# Substitutions in a minibinder against a Bradyrhizobium receiver domain

The surface covered by the binder consisted of the largely nonpolar face of a helix, together with a neighbouring loop and the start of the helix that follows it. This surface belongs to the target, a response regulator receiver domain-containing protein from Bradyrhizobium. The binder, a miniprotein of 63 residues, met it with its second and third helices and the loop between them.

Target sequence: MSQDPFIACIDDDKSVRDAIEGFLKAFGFAVQAFSSAEDFMQSGRLNQTSCLIADVKLPGMSGIQLQQRLTASGQRVPTIFITAFSDPHRRAQALGAGAICFLEKPITKDDLLNCIQLALEQRREGGSS

Starting binder sequence: MSSFERVLRRVRRRARRRGLRVTRRDVRRLRRFFDANASGGPLSDWVVDLMAEGAFQILFSAR

This is the structural model for those sequences.
Amino acid sequence: MSQDPFIACIDDDKSVRDAIEGFLKAFGFAVQAFSSAEDFMQSGRLNQTSCLIADVKLPGMSGIQLQQRLTASGQRVPTIFITAFSDPHRRAQALGAGAICFLEKPITKDDLLNCIQLALEQRREGGSS
Amino acid sequence: MSSFERVLRRVRRRARRRGLRVTRRDVRRLRRFFDANASGGPLSDWVVDLMAEGAFQILFSAR
């Protein structure tokens, strides 16, 4: 039996966290939501995380800062950003640093599921190439 | 209209498009899903849409 991929979600808005978590659980994913990047990093779940969904704008450490920190430490996690506030500079920064997707709200089921599929494929391919 | 009613309306629309019926038991299951996964404040349209997609999946994916 293959291991269920674990998805972490970070957003400081409880309604967004709850909706994404409920949606992903409904589609069969193992998921846990966090209110901050710091809470995610301290959770002990980092090595188990196959895909990270993060708001760009977070209190404290931003989603982009988290991505940069994980990359610098060699702990690369395929990352999908979700944001209410599109900024071409932040978009270019995130994608240039290797983010899988940069999604502007409103997002759809298909946008989210497609990006998750890409993230999970990258994790698998990275292990074999 | 309450956030639950907004979600239920979207689930009913999706079901209608597919010739599916939303029973009273389905509505009770949806209420349990909504209560477990909603913050209780006003929700943006895209959050309601996403909850409706999850709810529809729960109600009808095995059928």

Every structure and every effect on binding described here came from computation, not from experiment. Each variant was made from, and compared with, the best design up to that point, called the reference.

## Q57F

In the starting design, Gln57 on binder helix 3 lay against target Phe27. Replacing it with phenylalanine sharply lowered the predicted affinity. No reliable bound arrangement emerged, so the new contacts could not be assessed. Two aromatic rings can pair well, but there may have been too little room here for a second one.

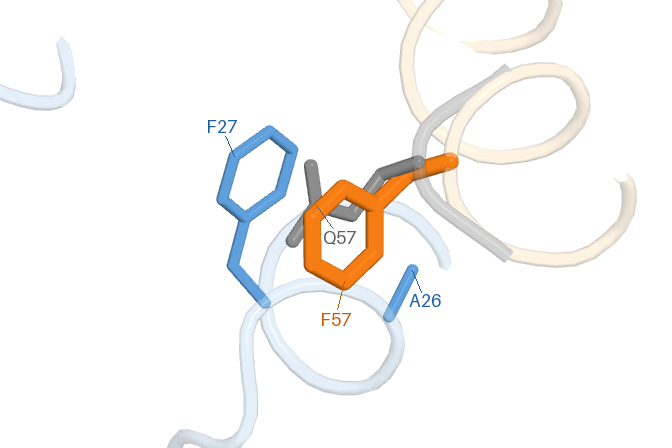
Q57F beside target Ala26 and Phe27, with the old side chain in gray, the new one in orange and target residues in blue. In every panel, a dashed line is a polar contact in that particular model; a bond that most other predictions lack is treated as absent in the text.

## Q57A

The same glutamine, the neighbour of target Phe27, was shortened to alanine. Predicted binding by the Q57A variant trailed that of the reference. Ala57 still touched Phe27, which suggests that the longer glutamine covered the ring more fully than a methyl group could.

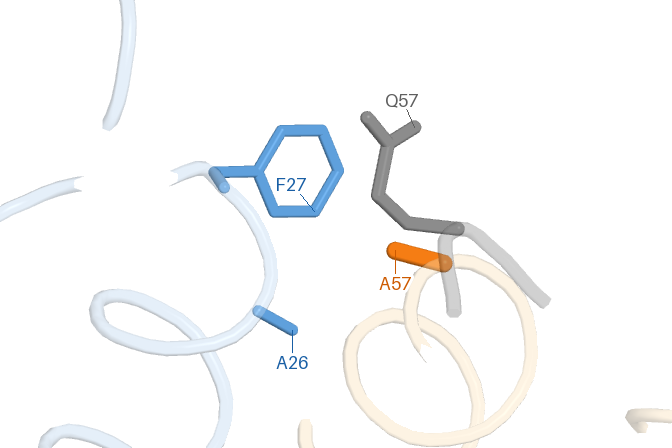
Q57A with target Ala26 and Phe27.

## G54V

Gly54, on binder helix 3, only grazed target Phe23, Ala26 and Phe27. Substituting valine was predicted to make the binder far less potent, and the variant could not be placed on the target with confidence. Sparse contacts can suggest an empty pocket, but a glycine may instead mark where two helices approach too closely to admit a side chain.

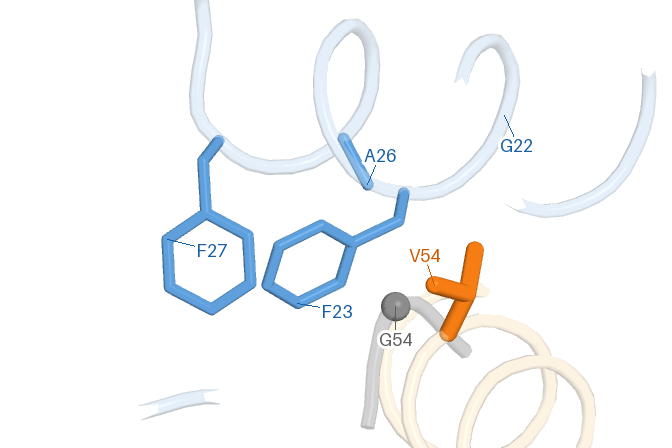
G54V with target Gly22, Phe23, Ala26 and Phe27.

## G54K

Lysine, which is long, flexible and charged, next replaced the glycine near target Phe23, Ala26 and Phe27. After G54K, the binder was expected to hold the target much more loosely than the reference did. Its position was uncertain, but any crowding was probably compounded by a charge in nonpolar surroundings.

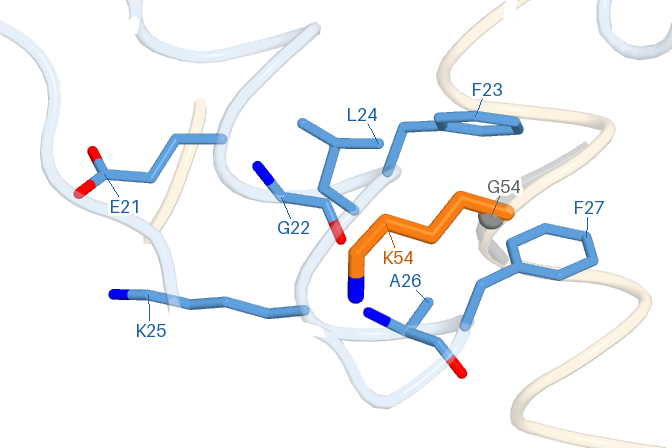
G54K, overlaid on the reference pose, with target residues including Gly22, Phe23, Ala26 and Phe27.

## L50Y

Leu50, on binder helix 3, nestled against target Ala19, Ile20 and Phe23, and was changed to tyrosine. The computed effect on binding was strongly negative, and no dependable complex was obtained. A rigid ring tipped with a hydroxyl group was presumably a poor match for the space that leucine occupied.

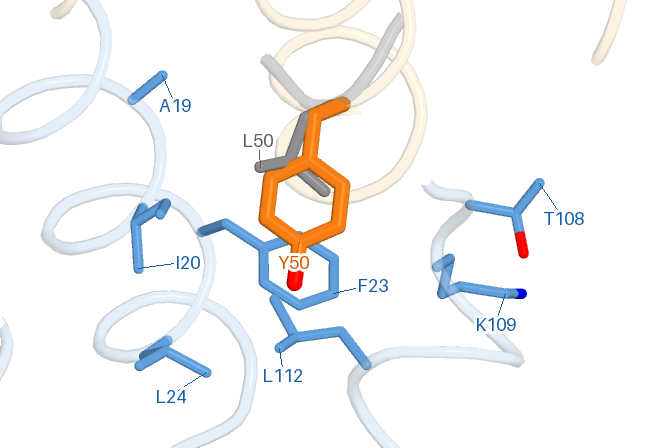
L50Y, overlaid on the reference pose, with target residues including Ala19, Ile20, Phe23 and Lys109.

## W46F

Trp46, on binder helix 3, spanned Val16 of the target helix and Lys105, Pro106 and Ile107 of the target loop. With phenylalanine in its place, predicted binding was diminished.

Phe46 kept the contact with Ile107 and reached target Ile20, but lost the other partners of the tryptophan. Elsewhere, binder Val47 settled against target Val16, while binder Asn37 and Met51 parted from target Gly22 and Ala19, respectively. The smaller ring seemed unable to cover helix and loop as broadly as the indole had, and the binder may have shifted as a result.

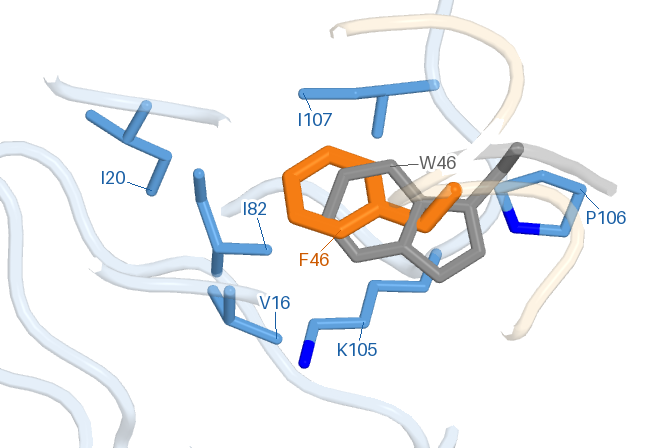
W46F with target Val16, Ile20, Ile82, Lys105, Pro106 and Ile107.

## L50G

Glycine at binder position 50 removed the side chain that had met target Ala19, Ile20 and Phe23. This substitution greatly reduced the modelled affinity and left the binding mode unresolved. Lost nonpolar packing was a likely cause, although glycine can also destabilize a helix.

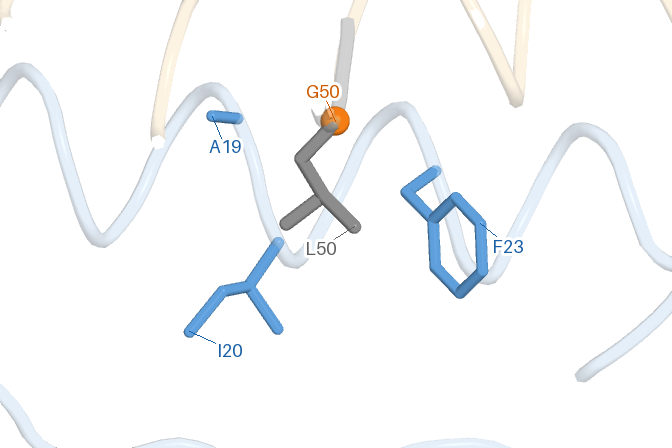
L50G, superimposed on the reference pose, with target Ala19, Ile20 and Phe23.

## N37L

Asn37, on binder helix 2, rested on target Gly22 and was exchanged for leucine, a nonpolar residue of similar size. Predicted binding by this variant resembled that of the reference. Leu37 lay against target Asp18 instead, and binder Ser39 lost its contact with target Lys14. The changes apparently balanced out, and the substitution was not kept.

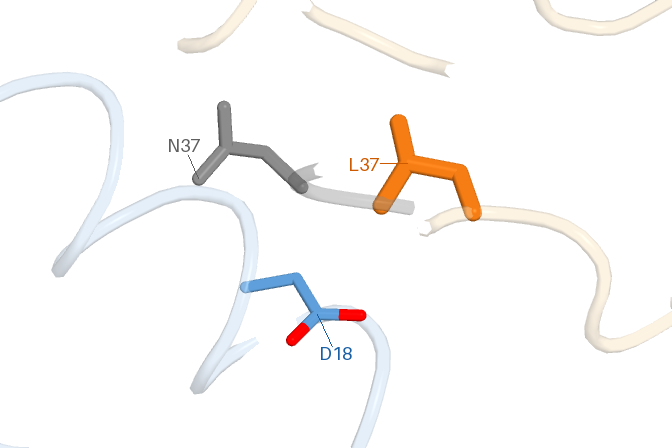
N37L beside target Asp18, with the reference binder overlaid on the new pose.

## G54W

Tryptophan, the largest residue, replaced binder Gly54 where it skimmed target Phe23, Ala26 and Phe27. G54W was predicted to render the binder much less potent, and it yielded no trustworthy placement. Branched, flexible and aromatic side chains had now fared alike, pointing to lack of space as the shared problem.

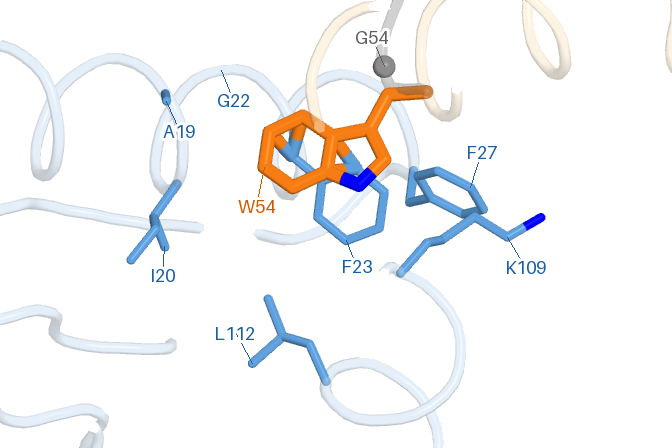
G54W among target residues including Ala19, Gly22, Phe23 and Phe27.

## L50V

Binder Leu50, in contact with target Ala19, Ile20 and Phe23, was trimmed to valine. The modelled hold on the target became far looser than that of the reference, with no well-defined bound position. Hydrophobicity alone was evidently insufficient. Valine has a shorter reach than leucine and branches next to the backbone, which suits a helix less well.

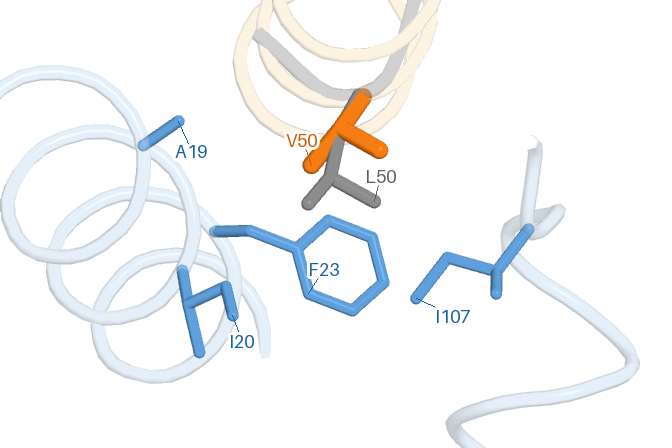
L50V, overlaid on the reference pose, with target Ala19, Ile20, Phe23 and Ile107.

## V47L

Val47, on binder helix 3, made only glancing contact with target Ser15, Val16 and Ala19, and was lengthened to leucine. The predicted effect on binding was strongly positive, and this variant became the reference.

Leu47 fitted snugly against those same target residues. Binder Ser39 also gained a hydrogen bond to target Ser15, although binder Leu50 lost touch with target Ile20. The extra carbon probably closed a gap that valine had left open. Light contact thus seemed to mean unused space at position 47, whereas at position 54 it had seemed to mean a tight approach.

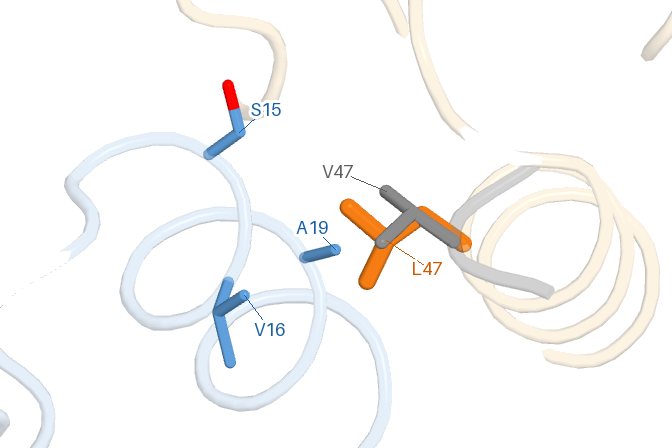
V47L with target Ser15, Val16 and Ala19.

## L47K

The newly introduced Leu47, seated on target Ser15, Val16 and Ala19, was changed to lysine. Computed binding was greatly diminished, and the arrangement of the complex was uncertain. Lysine had the length to reach this patch, but partly burying its charge would probably have been costly.

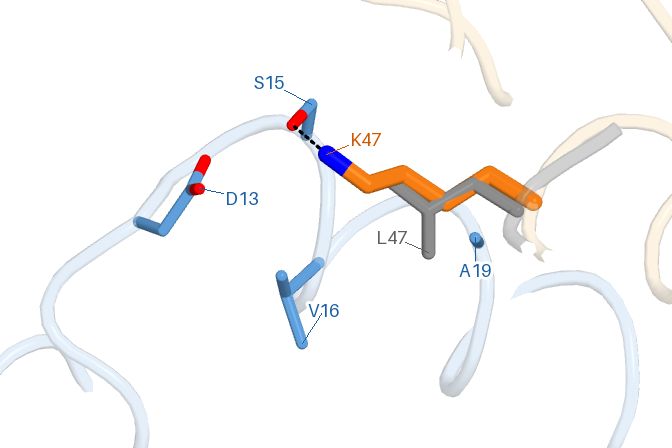
L47K with target Asp13, Ser15, Val16 and Ala19.

## F33M

Phe33, on binder helix 2, lay over target Gly22. Exchanging it for methionine lowered the predicted affinity by a wide margin. Met33 made no consistent contact with the target, and binder Asn37 also came away from Gly22. Glycine exposes a flat stretch of helix backbone, which a rigid ring plausibly covered better than a flexible chain.

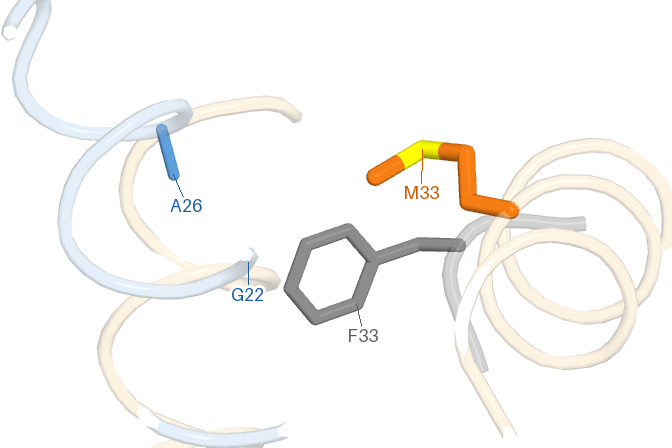
F33M with target Gly22 and Ala26.

## L50R

In the reference carrying V47L, binder Leu50 leaned on target Phe23. When it was replaced by arginine, predicted binding fell far behind that of the reference. No credible complex was available to inspect, but a bulky, positively charged group would be expected to fit poorly at a nonpolar site close to target Lys109.

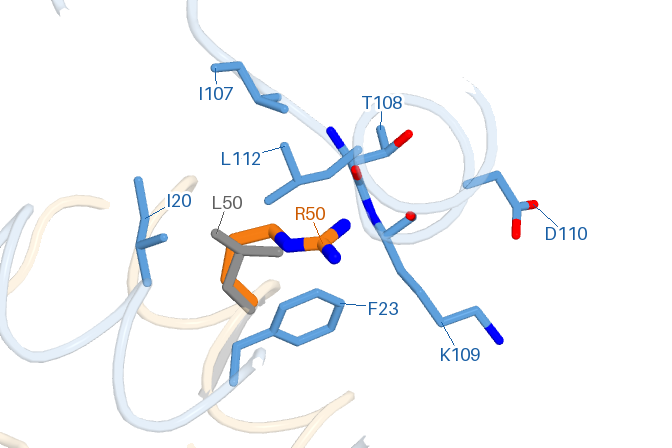
L50R, superimposed on the reference pose, with target residues including Ile20, Phe23, Ile107 and Lys109.

## L50N

Asparagine, which branches at the same carbon as leucine, next replaced the binder residue facing target Phe23. L50N was expected to leave the binder far less potent than the reference, and its placement was unreliable. Together with the earlier substitutions at position 50, this suggested that the site required both the shape of leucine and its nonpolar character.

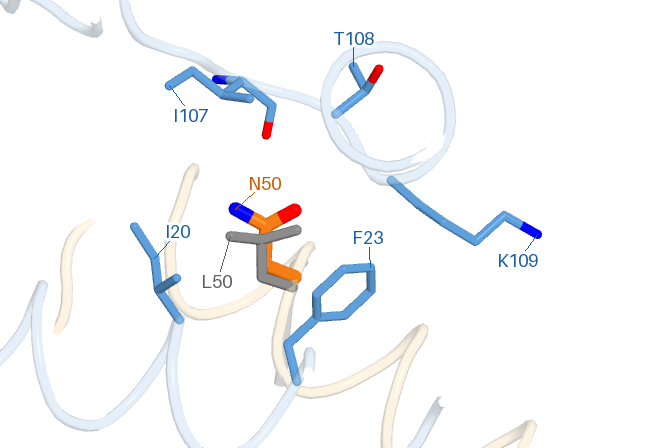
L50N, overlaid on the reference pose, with target Ile20, Phe23, Ile107, Thr108 and Lys109.

## L47S

Binder Leu47, which covered target Ser15, Val16 and Ala19, was reduced to serine. After L47S, the predicted grip on the target was much weaker than that of the reference. The bound geometry could not be established, but a small polar side chain would presumably have left the patch uncovered.

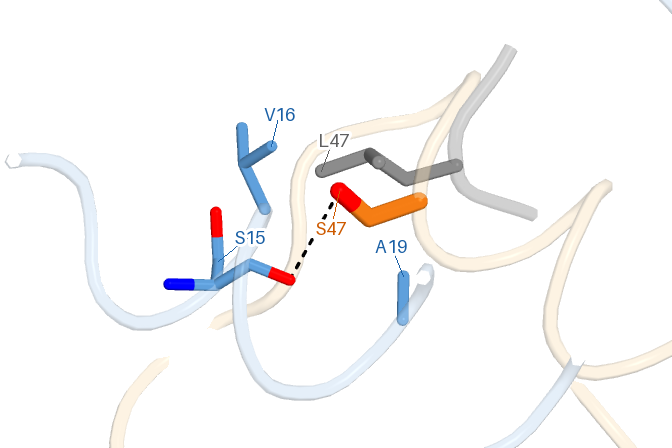
L47S with target Ser15, Val16 and Ala19.

## M51L

Met51, one turn from Leu47 on binder helix 3, touched target Ala19 and was replaced by leucine. The computed effect on binding was positive, and the variant became the reference.

Leu51 still touched Ala19, and the new contacts arose elsewhere. The backbone of binder Asn37 formed a hydrogen bond with the backbone of target Ala19, while binder Ser39 lay against target Ser15 and formed a hydrogen bond to target Asp18. The contact at position 51 did not itself explain the gain, but the less flexible leucine may have helped helix 2 and the loop to settle onto the target.

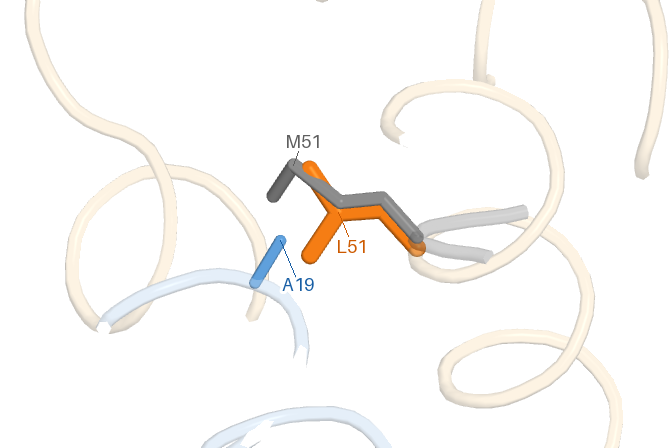
M51L with target Ala19.

## V47L+M51L

The best design overall carried V47L+M51L. It was predicted to bind far better than the starting design, and its interface was modelled with confidence.

Final binder sequence: MSSFERVLRRVRRRARRRGLRVTRRDVRRLRRFFDANASGGPLSDWLVDLLAEGAFQILFSAR

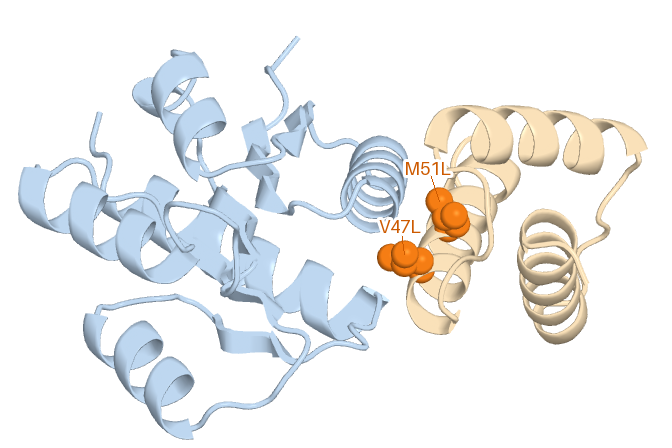
The whole final complex, with the target in pale blue, the binder in pale orange and the side chains changed by V47L+M51L as orange spheres.

## What the predictions favoured

The predictions favoured a closely fitted nonpolar face on binder helix 3. Tryptophan at position 46 bridged target Val16 and the loop from Lys105 to Ile107. Leucine was preferred at position 47 against target Ser15, Val16 and Ala19, at position 50 against target Phe23, and at position 51 against target Ala19. Of the residues tried, glycine was best at position 54, and glutamine at position 57 beside target Phe27.

On binder helix 2, the ring of Phe33 was favoured over target Gly22, whereas position 37 accepted either asparagine or leucine in the starting design. Binder Ser39 bonded to target Asp18, binder Glu53 formed a salt bridge with target Lys109, and binder Ile58 touched target Ala26, but these positions were never varied, so their importance remained untested.

The predictions argued against adding bulk at position 54, placing charged or polar residues at 47 or 50, altering the size of the leucine at 50, and putting phenylalanine or alanine at 57. They also disfavoured a smaller ring at 46 and the loss of the ring at 33. The substitutions they rewarded were modest exchanges of one nonpolar side chain for another around target Ala19.